Nanobody design against a Bacillus phage portal protein

Target, phage portal protein from Bacillus: MIYIINNHSIVYDKNYLTEDELENAWVIESIPKPENKVGFIPILCIDKDDKKIWYEYEEKPLTVEEKMKHLESENVQLGQQVSGLEIQLLQRDKDVELLGKTVTDLEIEVLKFQTGGTK

Starting nanobody, numbered sequentially along the chain: QVQLVESGGGLVQPGGSLRLSCAASGFTVSNYDMAWFRQAPGKEREGVSWLYGDGGRTTYVDSVKDRFTISRHNANNTVYLQMNMLKPEDTAIYYCAAFQPYYYDNYWRIQIYWGQGTQVTVSS

Predicted starting complex, target first:
Amino acid sequence: MIYIINNHSIVYDKNYLTEDELENAWVIESIPKPENKVGFIPILCIDKDDKKIWYEYEEKPLTVEEKMKHLESENVQLGQQVSGLEIQLLQRDKDVELLGKTVTDLEIEVLKFQTGGTK
Amino acid sequence: QVQLVESGGGLVQPGGSLRLSCAASGFTVSNYDMAWFRQAPGKEREGVSWLYGDGGRTTYVDSVKDRFTISRHNANNTVYLQMNMLKPEDTAIYYCAAFQPYYYDNYWRIQIYWGQGTQVTVSS
Repeated sequence: MIYIINNHSIVYDKNYLTEDELENAWVIESIPKPENKVGFIPILCIDKDDKKIWYEYEEKPLTVEEKMKHLESENVQLGQQVSGLEIQLLQRDKDVELLGKTVTDLEIEVLKFQTGGTK
Repeated sequence: QVQLVESGGGLVQPGGSLRLSCAASGFTVSNYDMAWFRQAPGKEREGVSWLYGDGGRTTYVDSVKDRFTISRHNANNTVYLQMNMLKPEDTAIYYCAAFQPYYYDNYWRIQIYWGQGTQVTVSS
């Protein structure tokens, strides 16, 4: 027999319990067995008022090594994005340089009309 | 991160003794209910001994009573199982467990943490 006291303590031997604890204990034959769900941790849930005991399942937290690998992958992807932006900036610099040359060429053509009209 | 690491298992002759250790990290062993479980070949995992956090009360299944003693040493955050007068039927993988209760969303919940186990073999 299993004795649940204080809504969260599991006691397997009634001789361990005081008379008050035994009087207030929820007595069950056994703790239900969890399903074996890959990647999940079973969490035992206890509701003494409704006489329910069941499992909820939570995803396992990543280990430090797993977190490190994820961060390294993100760092590589960010590095690739930065390099792509650097290439775009270089292209913009070339575009601005070409525009500057075009403006200079036009200024020279205007000057030619001005001096040639003097005649 | 909660981690339990068992050690101290081995091969021993009937009548012999072994002391198992469960080194805990990520929590303080005196704050939680701690237990030893075992699983013999072809059988389900069964509880063996419990050490409760509410003052250090201990309990044992009848088959190991007076032969096994669970204890803790708070300075090194370790729980022990002293096994004396070992019998062939004590042969099993022994697991350390910690019971972490918490209240969330109107219900009490218990997360049970397990070590990877240590083999105890009692054989002539």

All structures and changes in binding described here are computed predictions, and none has been confirmed by measurement.

1. Problem: Binder R57, in CDR2, forms a salt bridge with target E21 and lies against target Y16, with hydrogen bonds that include its backbone. Is R57I predicted to favour binding or disfavour it? Solution: It disfavours it, so the starting design remains the parent, the best design so far. I57 only grazes Y16. Isoleucine has no charge or side-chain hydrogen-bond donor, which probably explains the loss.

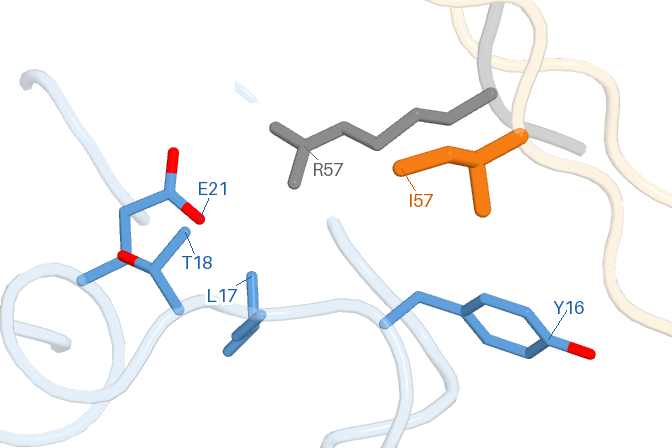
R57I beside target Y16 and E21, with the old side chain gray, the new one orange and target residues blue. The close-ups each come from a single predicted structure, whose polar contacts are dashed; the text goes by what most predictions agree on, which may be fewer bonds.

2. Problem: In CDR3, binder W108 rests against target N7 and H8, and its backbone hydrogen-bonds to that of target I46. Say we engineer W108Q into the binder. Gain, loss, or no real change in predicted binding? Solution: A large loss. The candidate cannot be placed reliably on the target. Glutamine could still make the backbone bond, so the missing indole surface is the likelier cause.

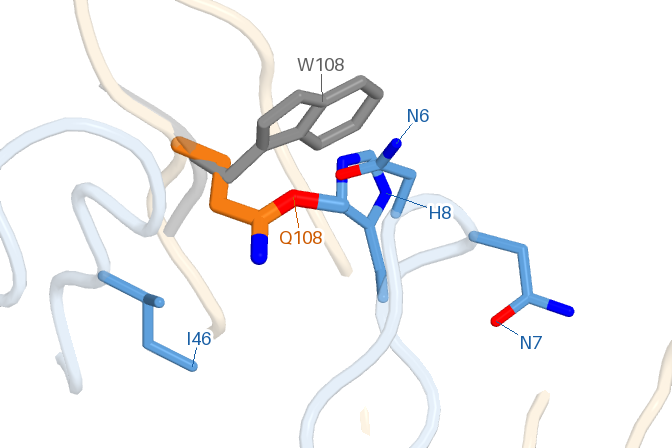
W108Q beside target N7, H8 and I46.

3. Problem: Binder Y102, in CDR3, touches target I43. Is the Y102S candidate expected to keep, gain or lose binding? Solution: It is likely to gain binding, and becomes the parent. S102 makes no lasting contact, but binder Y107 now meets target C45 and hydrogen-bonds to target E56. Binder R109 leaves C45, while target D13 loses binder T59 and has the like-charged binder D62 nearby. The smaller side chain may let CDR3 settle better.

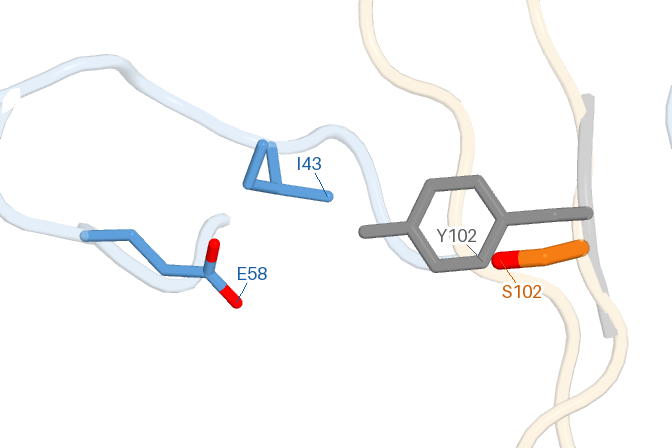
Y102S beside target I43 and E58.

4. Problem: Binder G55 (CDR2) and D105 (CDR3) have no steady partners, while R57 holds target Y16 and E21. Predicted gain, loss or no change from G55D, R57Y and D105S together? Solution: Loss. Y57 keeps the packing and the hydrogen bond to the Y16 backbone but lacks the salt bridge, and D55 and S105 stay unengaged. Binder D54 no longer sits near the like charge of E21. The lost bridge may outweigh that relief, though no replacement is isolated.

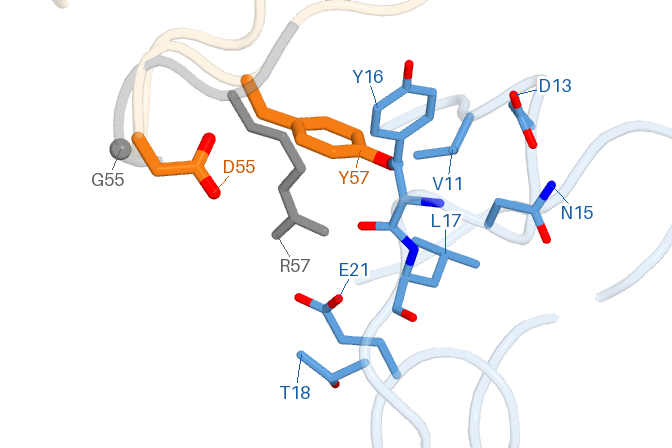
R57Y and G55D near target V11, Y16 and E21.

5. Problem: Binder D54 (CDR2) hydrogen-bonds to target N6 and lies near E21. In CDR3, Y107 covers target C45, D47, W54 and E56, while R109 touches target I43 and forms salt bridges with E56 and E58. Do D54I, Y107L and R109P strengthen or weaken the modelled complex? Solution: They weaken it greatly, and no dependable binding arrangement emerges. Lost ring packing, lost charge pairing and a backbone constrained by proline could each contribute.

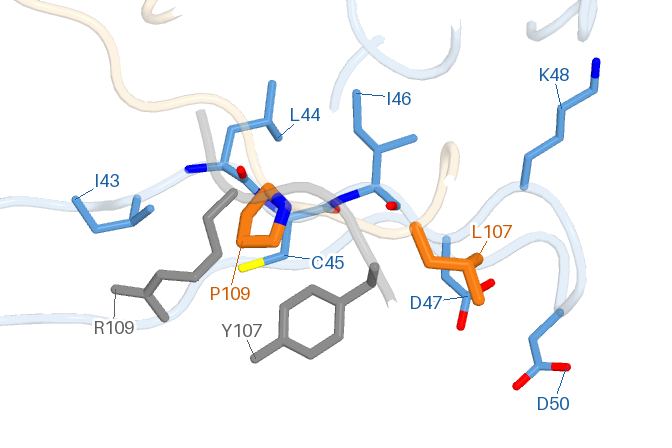
R109P and Y107L near target I43, C45 and D47, with the candidate laid onto the parent's pose.

6. Problem: Binder Y52 (CDR2) lies against target I10 and V11 and hydrogen-bonds to the I10 backbone. Binder R57 holds target Y16 and E21, and Q111 (CDR3) touches target I41 and I43. How should a candidate with Y52W, R57Y and Q111Y rank against the parent in predicted binding? Solution: Far below it. Its position on the target is uncertain, so contacts cannot show which replacement is responsible.

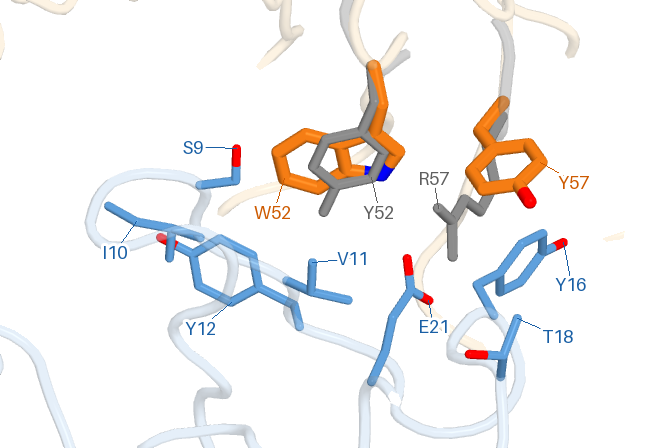
Y52W and R57Y near target I10, V11, Y16 and E21.

7. Problem: Binder R57 spans the backbone of target Y16 and the carboxylate of target E21. Does R57H favour or disfavour computed binding? Solution: It disfavours it. H57 makes only glancing contact with Y16. Histidine is shorter than arginine and mostly uncharged at neutral pH, so it probably cannot serve both partners.

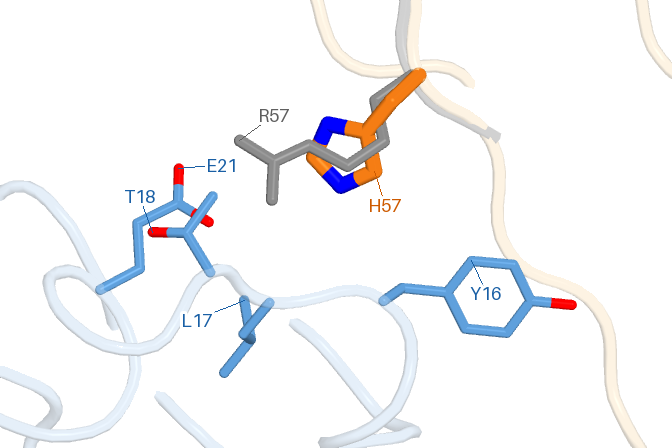
R57H beside target Y16 and E21.

8. Problem: Binder R57 engages target Y16 and E21, while in CDR3, S102 has no steady partner and N106 skims target D47. Say we introduce R57G, S102Y and N106S. Gain, loss, or no real change in expected binding? Solution: A large loss, with no trustworthy placement on the target. Glycine removes the arginine's side chain, and S102Y reverses the favourable replacement of candidate 3. Both plausibly hurt, and the share of N106S is unknown.

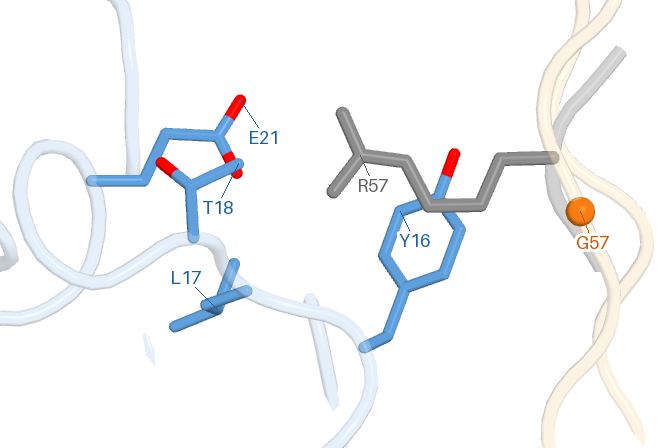
R57G beside target Y16 and E21.

9. Problem: Binder D33, in CDR1, hydrogen-bonds to target S9. Is the D33Y candidate expected to keep, gain or lose binding? Solution: It is likely to lose binding. Y33 gives up S9 to lie against target I10 and hydrogen-bond to its backbone. These new contacts do not explain the loss, although a short polar side chain may simply fit here better than a bulky ring.

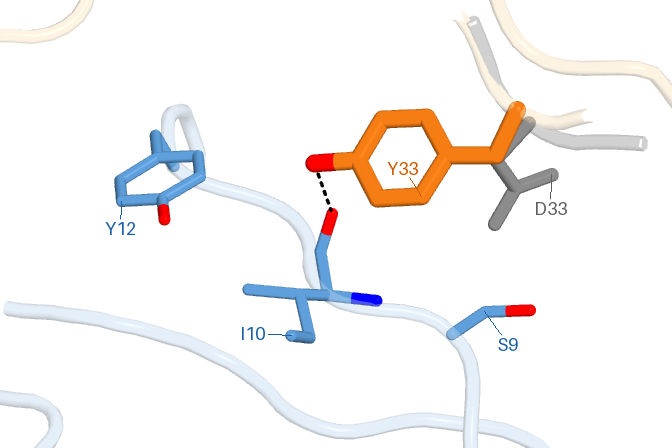
D33Y beside target S9, I10 and Y12.

10. Problem: Binder Q111 rests on target I41 and I43. Predicted gain, loss or no change from Q111Y alone? Solution: Gain, and the parent now carries Y102S and Q111Y. Y111 lies against target I43 and E58 and hydrogen-bonds to E58. The ring probably offers a broader, more rigid packing surface than glutamine. Candidate 6 also contains this replacement, which shows how a combination can conceal a useful change.

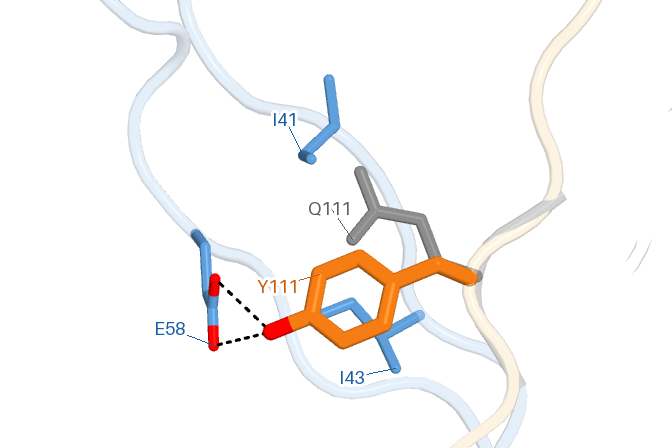
Q111Y beside target I41, I43 and E58.

11. Problem: Binder M34 (CDR1) and G55 make no lasting target contact, and binder D54 now only brushes target N6. Do M34T, D54E and G55F strengthen or weaken the modelled complex? Solution: They weaken it. None of the new side chains engages the target steadily, so contacts say little. Position 34 usually faces a nanobody's core, and threonine might support the loops less well, but this is untested.

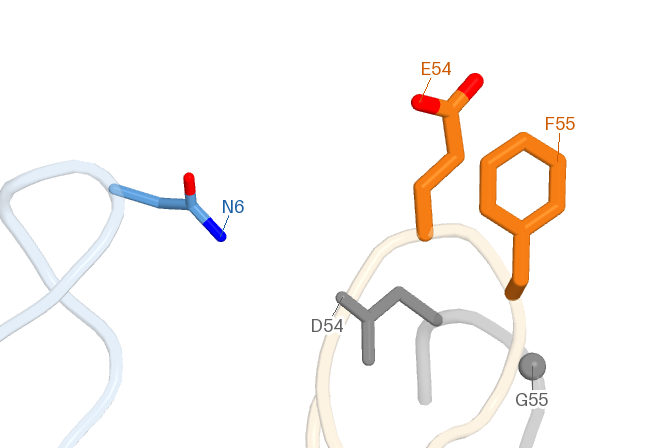
D54E and G55F near target N6.

12. Problem: In CDR2, binder D54 brushes target N6 and binder T59 rests on target Y16. Binder Y107 covers target C45, D47, W54 and E56, hydrogen-bonding to E56. Where should a candidate with D54F, T59S and Y107F rank in predicted binding? Solution: Far below the parent. F54 finds no steady partner, S59 only skims target Y12, D13 and Y16, and F107 keeps its packing without the hydrogen bond. The missing hydroxyl and looser Y16 contact may both matter, but the effects cannot be separated.

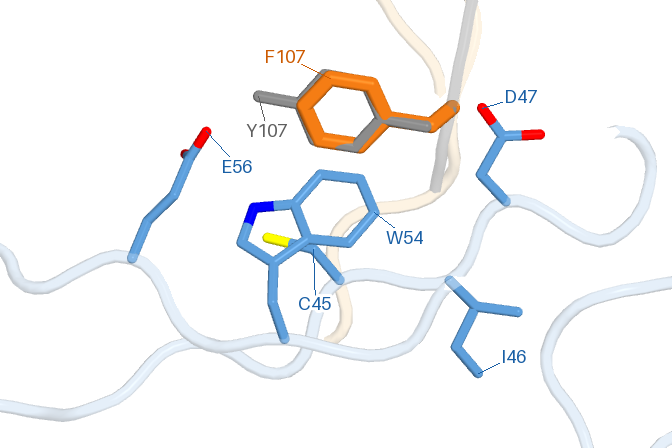
Y107F beside target C45, D47, W54 and E56.

13. Problem: In the present parent, binder R57 hydrogen-bonds to the target's Y16 backbone and pairs with its E21. Is R57Y alone predicted to favour binding or disfavour it? Solution: It strongly disfavours it. Y57 lies against Y16 but makes neither polar interaction. Ring packing appears to be a poor substitute for a long, positive side chain beside this acidic residue.

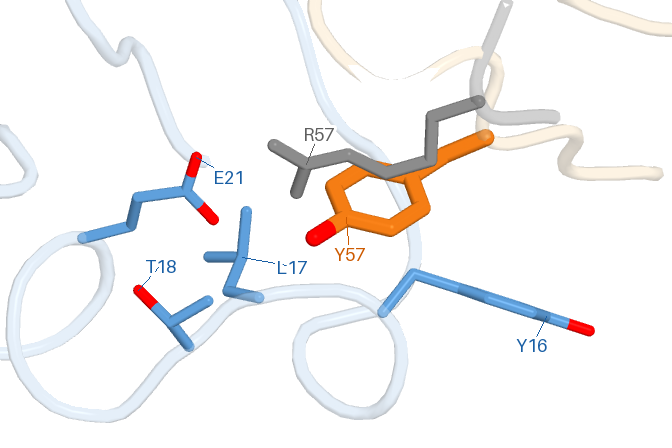
R57Y beside target Y16 and E21.

14. Problem: Binder P101, in CDR3, sits against target H8. Say we make P101S. Gain, loss, or no real change in computed binding? Solution: No real change, and the parent keeps its proline. S101 still touches H8 and adds a hydrogen bond to it. That bond may only repay the cost of displacing water or of loosening the loop.

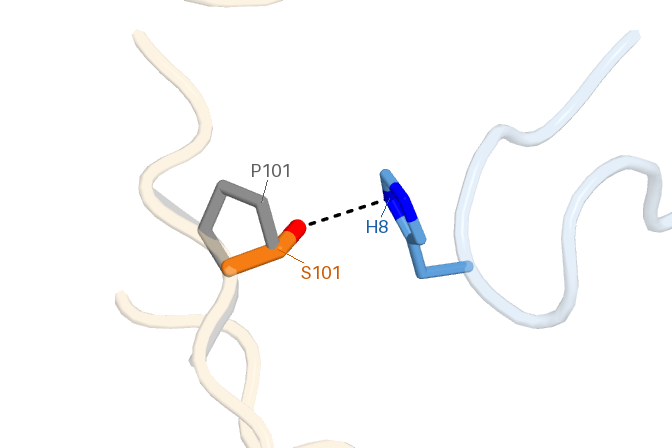
P101S beside target H8.

15. Problem: Binder G55 and Q100 (CDR3) lack steady partners, and binder P101 touches target H8. Is a candidate with G55F, Q100I and P101Y expected to keep, gain or lose binding? Solution: It is likely to gain binding, and all three replacements pass into the parent. F55 meets target I5, Y101 lies against H8, and I100 stays unengaged. Binder D54 gains a hydrogen bond to H8, and framework Y60 gains a backbone hydrogen bond with target Y16. Covering the hydrophobic I5 may help, but G55F also appears in the unfavourable candidate 11, so the credit belongs to the set.

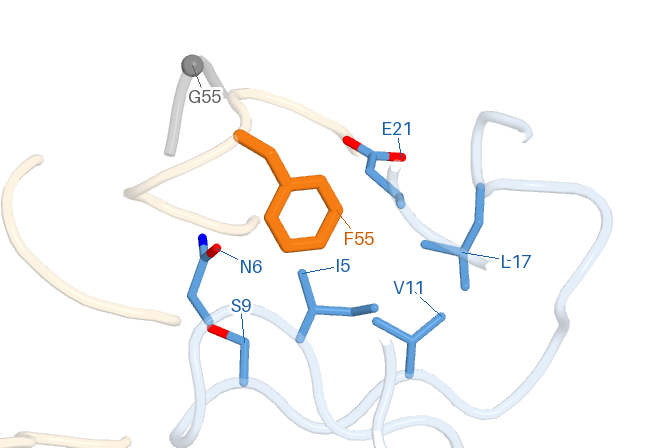
G55F near target I5, N6 and V11, with the preceding binder laid onto the candidate's pose.

16. Problem: Binder Y52 lies along target S9, I10 and V11 and hydrogen-bonds to the I10 backbone. Predicted gain, loss or no change from Y52L? Solution: Loss. L52 only grazes target I5, S9 and V11, and the contacts just gained by binder D54, F55 and Y60 disappear. Tyrosine's ring and hydroxyl probably both grip this strand and position the rest of CDR2.

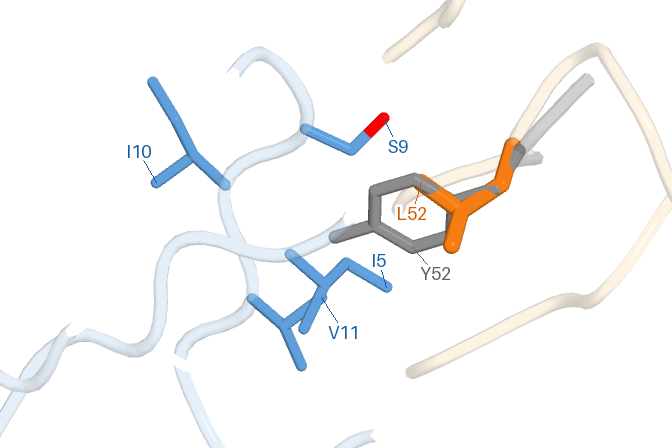
Y52L beside target I5, S9, I10 and V11.

17. Problem: Binder Y52 grips target S9 to V11, binder R57 holds target Y16 and E21, and binder Y111 covers target I41, I43 and E58. Do Y52S, R57P and Y111L strengthen or weaken the modelled complex? Solution: They weaken it greatly. S52 scarcely reaches its strand, P57 touches V11 and Y16 without polar bonds, and L111 retains only I43. The recent contacts of binder D54, F55 and Y60 vanish again. Binder D33 and T59 gain packing with target S9 and V11 respectively, and framework K65 pairs with target D13, apparently too little to offset losses in both loops.

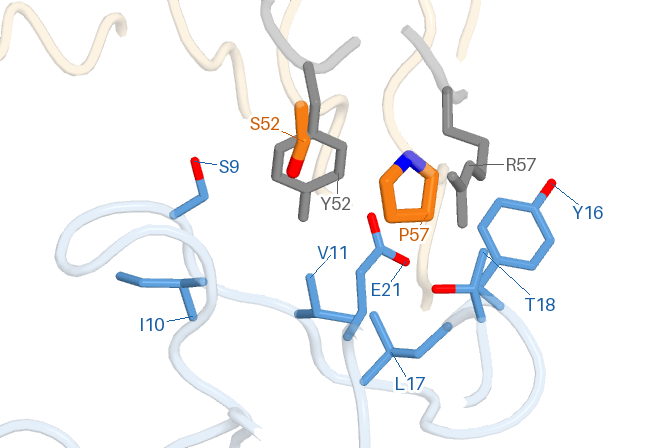
R57P and Y52S near target I10, V11, Y16 and E21.

18. Problem: Binder Y111 lies over target I41, I43 and E58 and hydrogen-bonds to E58. How should the Y111F candidate rank against the parent in predicted binding? Solution: About level, and the parent keeps its tyrosine. F111 stays against I43 and E58 without the hydrogen bond or the I41 contact. This suggests that the ring, more than the hydroxyl, supplies the benefit of Q111Y.

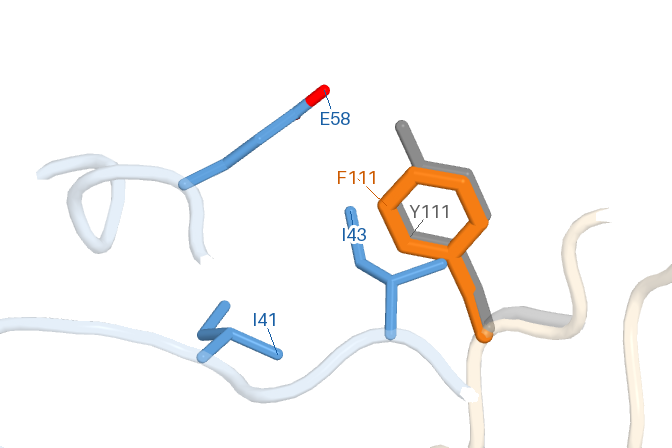
Y111F beside target I41, I43 and E58.

The best design overall is candidate 15, which carries G55F, Q100I, P101Y, Y102S and Q111Y. Its interface is modelled with confidence, and it is predicted to bind far better than the starting nanobody.

Final sequence: QVQLVESGGGLVQPGGSLRLSCAASGFTVSNYDMAWFRQAPGKEREGVSWLYGDFGRTTYVDSVKDRFTISRHNANNTVYLQMNMLKPEDTAIYYCAAFIYSYYDNYWRIYIYWGQGTQVTVSS

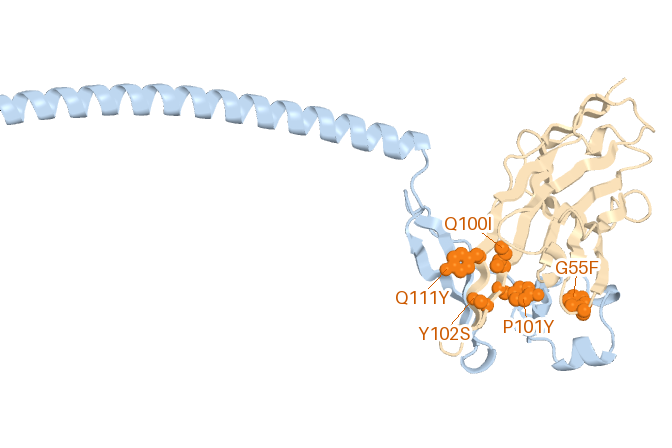
The final complex, with the target pale blue, the binder pale orange and the side chains that differ from the start as orange spheres.

Against this target, the predictions favour a binder whose CDR3 pairs with the backbone of target L44 and I46, as binder I110 and W108 do, and surrounds that pairing with aromatic rings. They favour tryptophan at binder position 108, tyrosine or phenylalanine at 111, and a small serine over tyrosine at 102. Binder Y107 and R109 complement the acidic patch at target E56 and E58 and seem worth keeping, although they are changed only in combinations.

In CDR2, the predictions favour tyrosine at 52, against the target strand from S9 to V11, and arginine at 57, reaching target Y16 and E21. In CDR1 they prefer aspartate to tyrosine at 33. Binder F55, I100 and Y101 are favoured as a group. They argue against replacing binder R57, since every candidate that does so loses predicted binding, and against removing the rings at 52 and 108. An extra hydrogen bond is not enough reason for a replacement, as those made by binder S101 and Y111 bring no clear predicted advantage.